# Shaping a nanobody against a VapC toxin

Our target was a VapC family toxin from Nitrospira, the toxin half of a type II toxin-antitoxin system. The site was a mostly helical surface, with a patch of uncharged residues lying between a basic edge and an acidic one.

Here is the target: MTGLDTKVLVRYLVQDAPAKSKAATQLIEKQCSQENPGFLNHLVLCETLWILEGCYRQTKETLVKTIEHVLRVAQLRVEDPQLVWQALDDYRKSRADFADHLLSRMNGGHDCTTTVTFDRDAGKSPGFSLLQ

And here is the starting nanobody: QVKLEESGGGLVQAGRSLRLSCAASEHLSSLLAMGWFRQAPGKERESVAVIIIVLDEISYADSVKGRFTISRDNAKKTLYLQMNSLKPEDTAVYYCAAISRSSGSKWSWGQGTQVTVSS

This is the structural model for those sequences.
């Protein structure tokens, strides 16, 4: 099982650097498989979405579709995919970032009854409490 | 949250050069992206030059390609913008900005530095 960093995933998704995007595609589509997948942890997912939104100006709708695609690709394995699906559903309903919702779901998996935040958008979502 | 402080702005004649600096409160390698943006009076803020640090990629606005160069000095925690062949159209407030892991997808902004290009 091969760990993939943020750069490899972004090159694969965006296809904006001909040589590096081709290399990322060959790695994921030809060298990775369901039996020997590329691994994506939660940090890489969050960094990828931040870059896609902040630098590539992708819409929330596109970001949601991107996460769904990554979760469904047989050649890729996502860290704790149940938490990622839950965070994705939260993200659809919220103005807060995907990473906020993933944080809350991860904390809930460790028996946290709430996640305390200064972020007013996150604080409006279930699972958060706003600290004023 | 990363703190950003711009310097190096001023009044300059068209055709001349100016270098902007941006001091960051944290190591540049810990940031996802940094960049220079500008806002002219009555216009929306626009990107000028962006480095996506995690990708090792630089992009420029078409209006500045070949004239402006973004660079960084990691030891000094400083981002630079070298502006050559300045035009009156480059007159704006220039902002340094960064995306950190703590800011999510949102840019953190400096206070800006004025650049005025006289014809």
């Amino acid at each position: 099982m091969t760990g993939l960093d943020t750069k490899v995933l972004v090159r694969y998704l965006v296809q904006d650097a001909p040589a590096k995007s081709k290399a990322a595609t060959q790695l994921i589509e030809k060298q990775c498989s369901q039996e020997n997948p590329g691994f994506l942890n939660h940090l890489v997912l969050c960094e990828t979405l931040w870059i896609l939104e902040g630098c590539y100006r992708q819409t929330k709708e596109t970001l949601v579709k991107t996460i769904e695609h990554v979760l469904r690709v047989a050649q890729l394995r996502v860290e704790d995919p149940q938490l990622v699906w839950q965070a994705l559903d939260d993200y659809r309903k919220s103005r807060a970032d995907f990473a906020d919702h993933l944080l809350s779901r991860m904390n809930g998996g460790h028996d946290c009854t709430t996640t305390v935040t200064f972020d007013r958008d996150a604080g409006k979502s279930p699972g958060f409490s706003l600290l004023q | 949250q990363v703190k950003l402080e711009e310097s190096g702005g001023g009044l300059v004649q068209a055709g001349r050069s100016l270098r902007l600096s941006c001091a960051a409160s944290e190591h540049l390698s810990s940031l996802l992206a940094m960049g220079w943006f500008r806002q002219a009076p009555g216009k929306e803020r626009e990107s000028v030059a962006v480095i996506i640090i995690v990708l090792d990629e630089i992009s420029y606005a078409d209006s500045v390609k070949g004239r402006f160069t973004i660079s960084r000095d990691n030891a000094k925690k400083t981002l630079y913008l070298q502006m050559n062949s300045l035009k009156p159209e480059d007159t704006a407030v220039y902002y340094c900005a960064a995306i950190s892991r703590s800011s999510g997808s949102k840019w953190s902004w400096g206070q800006g530095t004025q650049v005025t290009v006289s014809s």

Numbering runs sequentially along each chain, with no antibody scheme. Every structure and outcome I describe was computed by a structure prediction model, so real binding may differ.

At the outset, the binder's CDR2 reached from the target's basic K7 and R11 across V10, I51, C55 and Y56. CDR1 met the target's E47 and W50, while CDR3 lay along E47, W50, E53 and G54. Each mutant was built on the best design so far, the incumbent, and compared with it.

## Around the target's W50

We begin with G104→R in CDR3, where the glycine only grazed the target's W50 and D97. The predicted call: better. The arginine lay against W50 and formed salt bridges with the target's D97 and D100, so its reach and positive charge probably suited this acidic corner. This mutant became the incumbent.

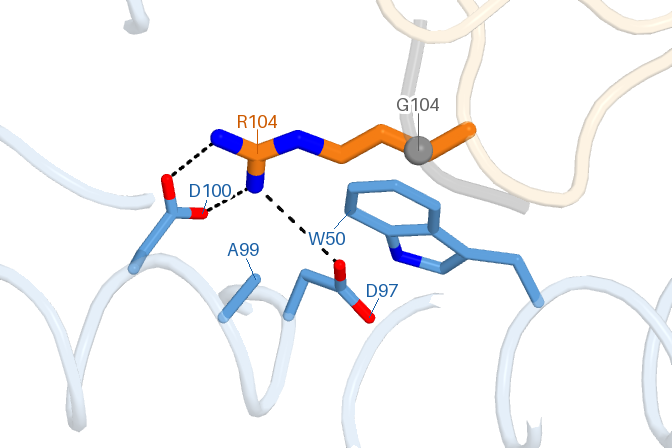
G104→R, with the old residue in gray, the new side chain in orange and the target's W50, D97, A99 and D100 in blue. Only one of the repeated predictions is pictured each time, with dashes for its possible hydrogen bonds; the text counts only contacts that most of the models share.

In CDR1, L32→F replaced a leucine resting on the target's W50. This mutant was expected to bind about as well as the incumbent, which stayed. The ring touched the target's E47 and W50, while contacts elsewhere came and went; the binder's R101, for one, left W50. The extra bulk apparently brought no net benefit.

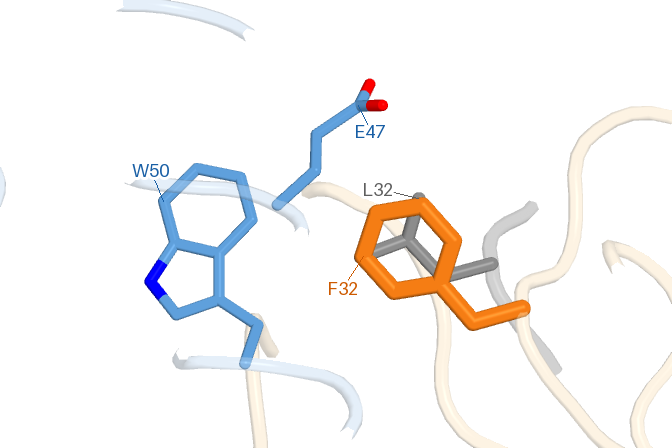
L32→F beside the target's E47 and W50.

## CDR2, CDR1 and the nonpolar surface

L55→H changed a CDR2 leucine that leaned on the target's K7 and V10 and made a backbone hydrogen bond to K7. In this binder, the change impaired predicted binding and was dropped. Histidine still touched both residues, but hydrogen-bonded to the target's R11 instead. A polar ring may suit valine and the carbon stems of lysine and arginine less well than leucine does.

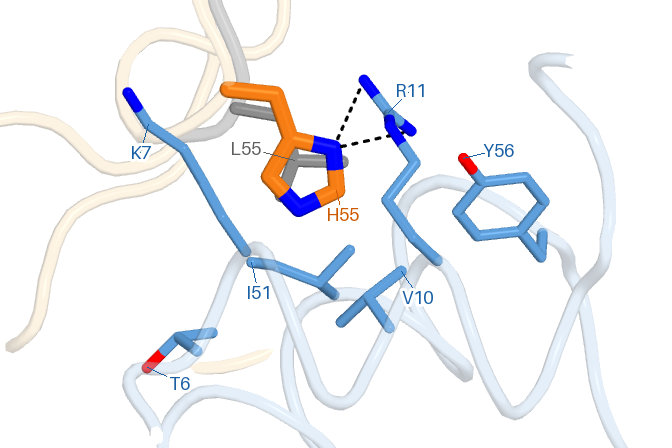
L55→H among the target's K7, V10, R11 and Y56.

Nearby, I52→L altered an isoleucine nestled against the target's I51, C55 and Y56. Predicted binding afterward: sharply reduced. Leucine kept C55 and Y56 but lost I51, and the binder's L55 exchanged its hydrogen bond to the target's K7 for contacts with R11 and Y56. Since leucine and isoleucine are isomers, the position of the branch probably mattered. Isoleucine stayed.

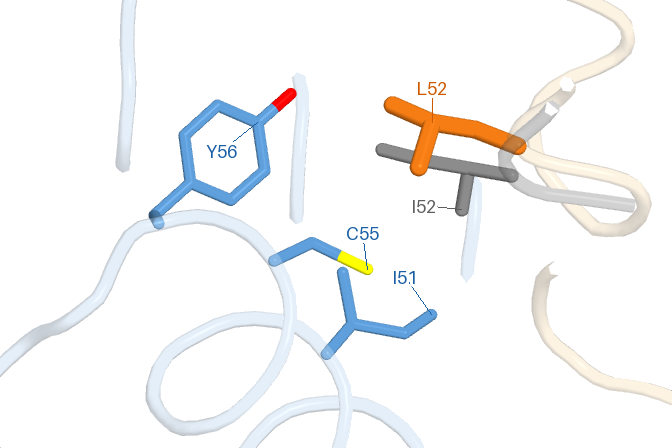
I52→L with the target's I51, C55 and Y56.

The reverse swap, L32→I, was evaluated at the CDR1 leucine on the target's W50. The result was modelled to be about as tight a binder as the incumbent, and was not kept. Isoleucine touched the target's I51 as well as W50, and the binder's R104 picked up the target's A99. Notice that added contacts did not guarantee a better prediction.

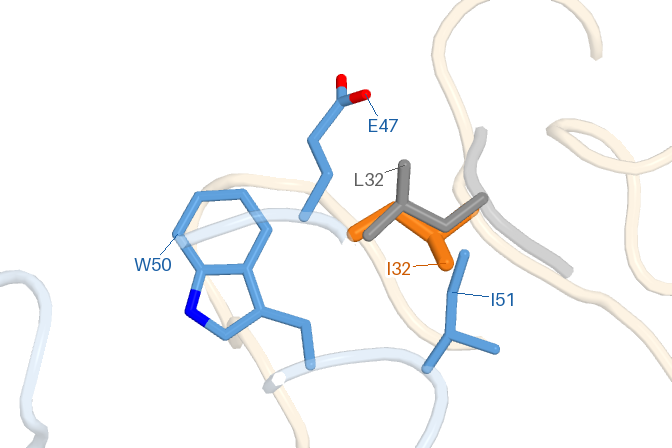
L32→I near the target's E47, W50 and I51.

## Along the target's E53, G54 and C55

W107→I removed a CDR3 tryptophan that hydrogen-bonded to the backbone of the target's G54. Relative to the incumbent, it made the predicted interaction far weaker, and was discarded. The mutant could not be placed reliably on the target, so I cannot give you new contacts. Isoleucine has neither a side-chain hydrogen-bond donor nor a broad ring, and either loss could have mattered.

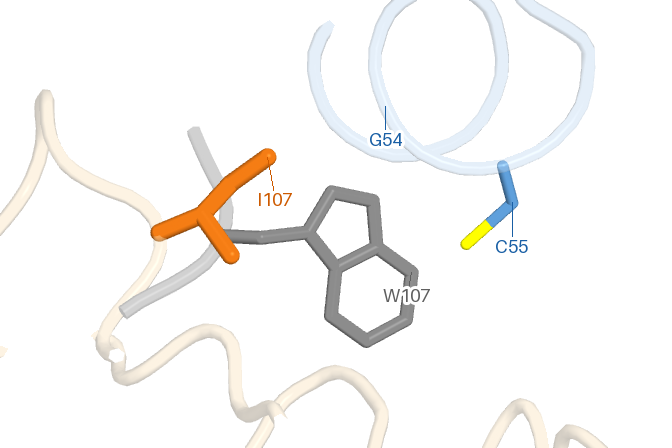
W107→I laid onto the earlier design's pose, by the target's G54 and C55.

In CDR1, A33→N replaced an alanine that just brushed the target's C55. The computed verdict: far worse, so alanine remained. No trustworthy arrangement of the complex emerged. Perhaps a larger, polar side chain had no room here, though there were no contacts to confirm that.

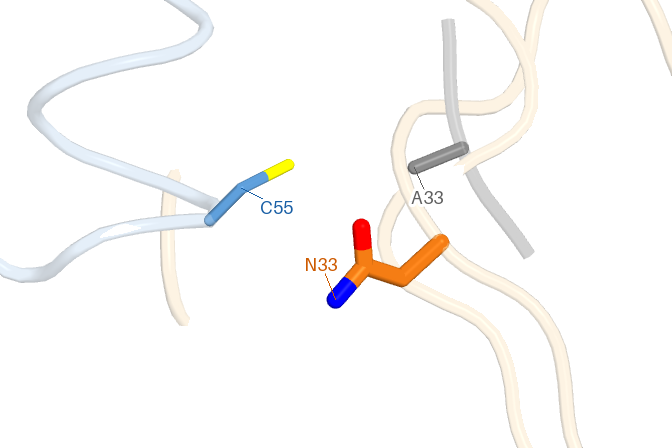
A33→N next to the target's C55.

S105→D changed a CDR3 serine that sat against the target's W50 and E53 and hydrogen-bonded to E53. This mutant was predicted to bind far less avidly than the incumbent and was set aside. Aspartate touched the same residues but lost the hydrogen bond. Its negative charge also lay close to the target's E53 and D97, which probably repelled it.

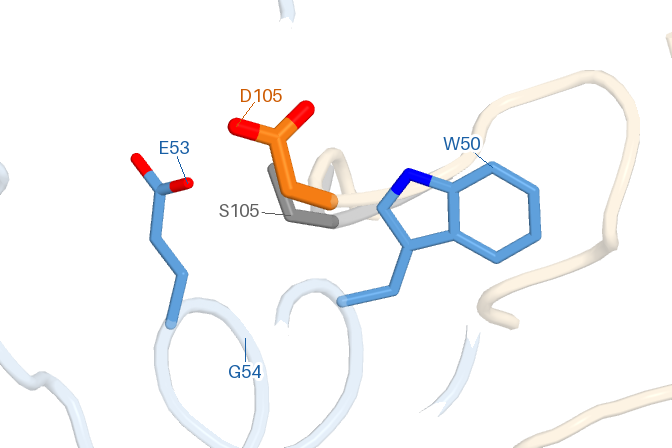
S105→D with the target's W50, E53 and G54.

## The edge around the target's R11

E57→S removed a CDR2 glutamate that formed a salt bridge with the target's R11 and lay near its D16. Once introduced, the change improved predicted binding, giving a new incumbent that carried both R104 and S57. Serine hardly reached R11. My reading is that relief from repulsion by D16, or simply a smaller side chain, outweighed the lost salt bridge.

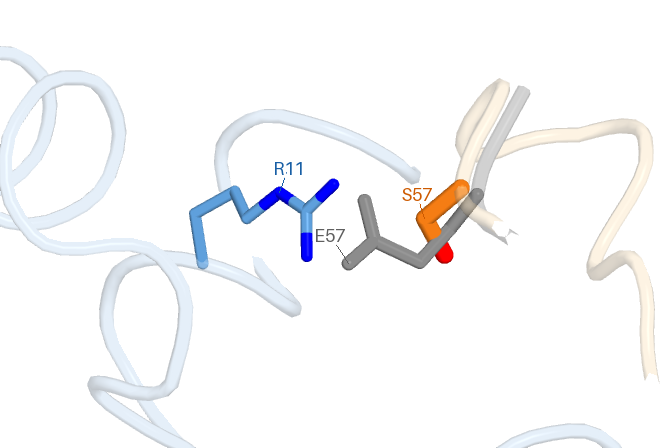
E57→S beside the target's R11.

L55→E replaced the CDR2 leucine, which now lay across the target's K7, V10 and R11, with a backbone hydrogen bond to R11. Modelled binding after the change: reduced, so leucine stayed. Glutamate kept that bond and added a salt bridge to R11 and a hydrogen bond to the target's Y56. However, it lost K7 and approached the target's negative D16, while the binder's V54 lost the target's T6. As with histidine, polar bonds seemed a poor substitute for leucine's nonpolar fit.

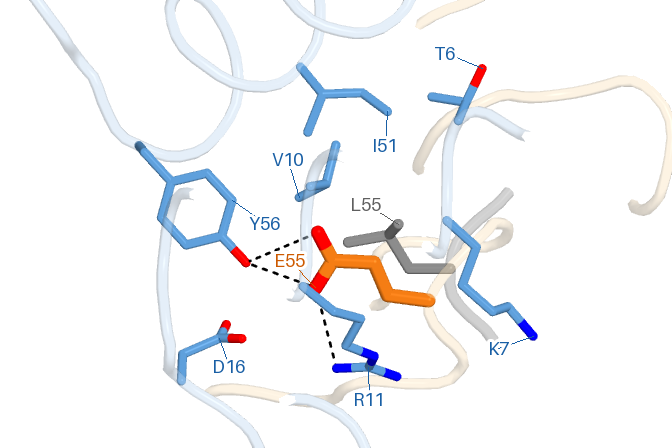
L55→E among the target's K7, V10, R11, D16 and Y56.

## CDR3 against the helix and the acidic patch

S105→P put proline in place of the serine that touched the target's W50 and hydrogen-bonded to its E53. The resulting design was computed to be a much looser binder than the incumbent, and was dropped. Proline touched both residues but made no hydrogen bond. The binder's R101 also lost the target's E47 and W50, and the binder's R104 lost its bridge to the target's D97, suggesting a distorted loop. Like aspartate, proline lacked the hydroxyl that probably helped secure this stretch.

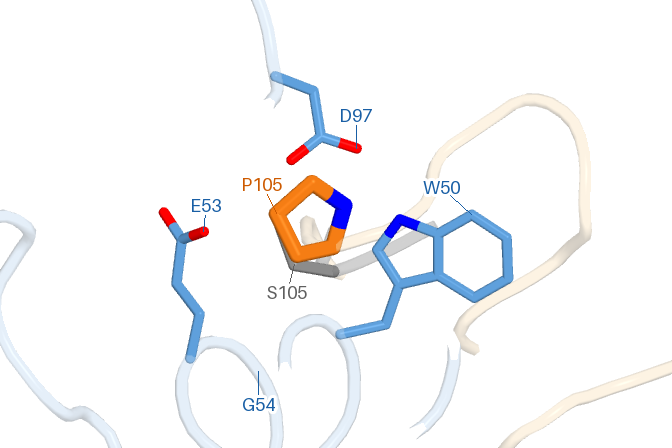
S105→P with the target's W50, E53, G54 and D97.

W107→H exchanged the tryptophan bonded to the target's G54 backbone for another aromatic residue. Compared with the incumbent, the modelled interaction became much weaker, and the change was rejected. The complex was too uncertain for its contacts to be read. Histidine can donate a hydrogen bond, so a donor alone was apparently insufficient without tryptophan's reach or bulk.

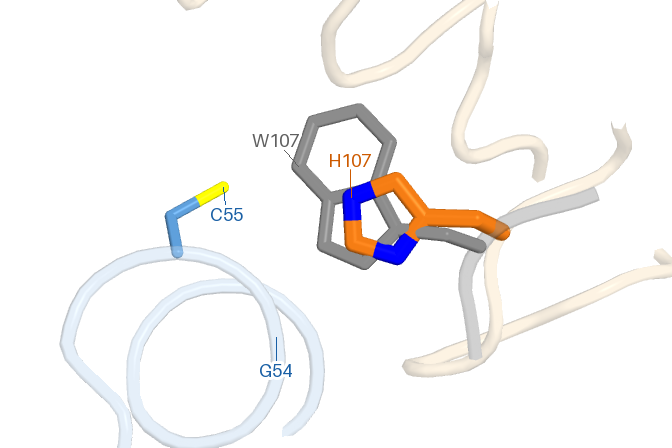
W107→H near the target's G54 and C55.

W107→T put a short, hydroxyl-bearing side chain in place of that same partner of the target's G54. The predicted call: far worse, leaving the incumbent in place. Again, no dependable binding geometry emerged. Taken together, isoleucine, histidine and threonine suggested that tryptophan's large ring both positioned the hydrogen bond and supported the loop.

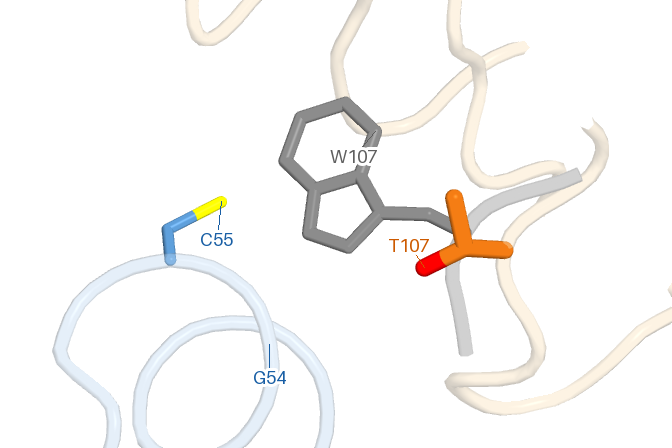
W107→T laid onto the earlier design's pose, with the target's G54 and C55.

I99→M changed a CDR3 isoleucine that rested on the target's G54. This mutant was expected to bind far more avidly than the incumbent, and took its place. Methionine kept G54 and also reached the target's C55. Its longer, unbranched chain probably settled more closely onto the helix, where glycine's lack of a side chain left room.

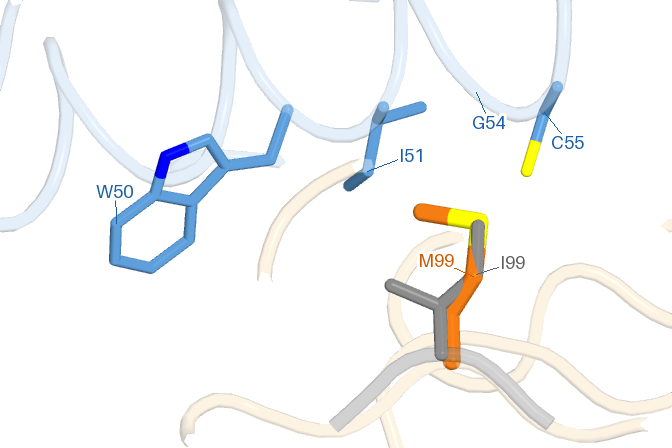
I99→M with the target's W50, I51, G54 and C55.

R104→V replaced the arginine that lay on the target's W50 and paired with its D97 and D100. In this binder, the change severely impaired predicted binding, so arginine was retained. The mutant's position on the target could not be established with confidence. Valine, like the original glycine, offered neither positive charge nor length, which plausibly explained why both trailed arginine.

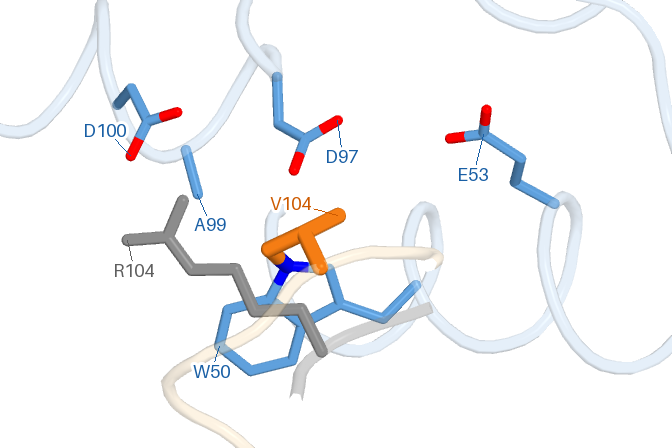
R104→V among the target's W50, E53, D97, A99 and D100.

## The rim of CDR2

S57→L changed the serine that only skimmed the target's R11. Expected binding after the change: reduced, and serine stayed. Leucine made only glancing contact with the target's R11, D16 and Y56, while the binder's L55 no longer rested against R11. With glutamate and leucine both behind serine, this rim position seemed to favor a small, neutral residue.

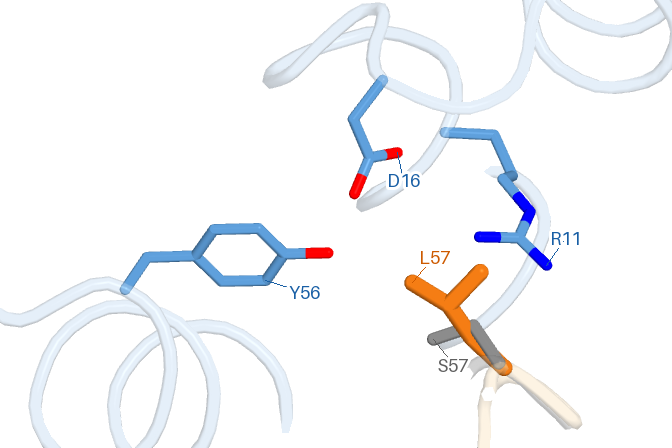
S57→L near the target's R11, D16 and Y56.

## The whole interface

The best design overall combined G104→R, E57→S and I99→M. It was predicted to bind far better than the starting nanobody, and its interface was modelled with confidence.

Here is its sequence: QVKLEESGGGLVQAGRSLRLSCAASEHLSSLLAMGWFRQAPGKERESVAVIIIVLDSISYADSVKGRFTISRDNAKKTLYLQMNSLKPEDTAVYYCAAMSRSSRSKWSWGQGTQVTVSS

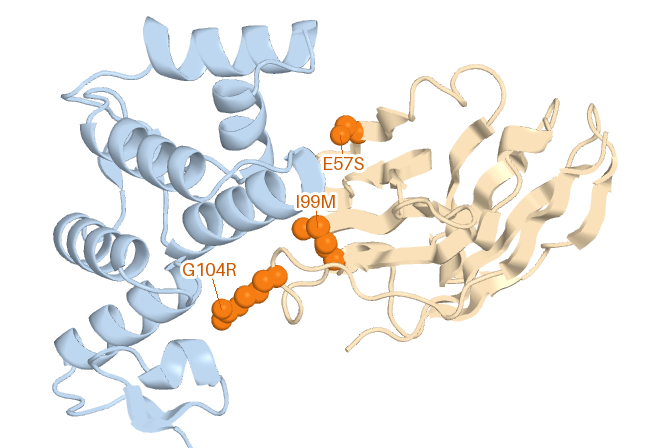
The whole complex, with the target in pale blue, the binder in pale orange and the binder's changed side chains, S57, M99 and R104, as orange spheres.

So what did this target want from a binder? On the acidic side, the predictions favored a long, positive side chain at binder position 104, reaching across the target's W50 to D97 and D100. They also favored serine at binder position 105, hydrogen-bonded to the target's E53. The binder's R101 paired with the target's E47, although it was never varied.

Across the middle, the predictions favored particular shapes in the binder: flexible methionine at 99 over the target's G54 and C55, tryptophan at 107 on the G54 backbone, and isoleucine at 52 against the target's C55 and Y56. At the basic edge, they preferred nonpolar leucine at binder position 55 and small serine at 57. Binder position 32 accepted leucine, isoleucine and phenylalanine about equally.

The changes to avoid in the binder, by these predictions, were aspartate or proline at 105, smaller residues at 104 or 107, leucine at 52 or 57, asparagine at 33 and polar residues at 55. Even a salt bridge to the target's R11 did not make glutamate the favored choice at binder position 55 or 57, perhaps because the target's D16 lay so close.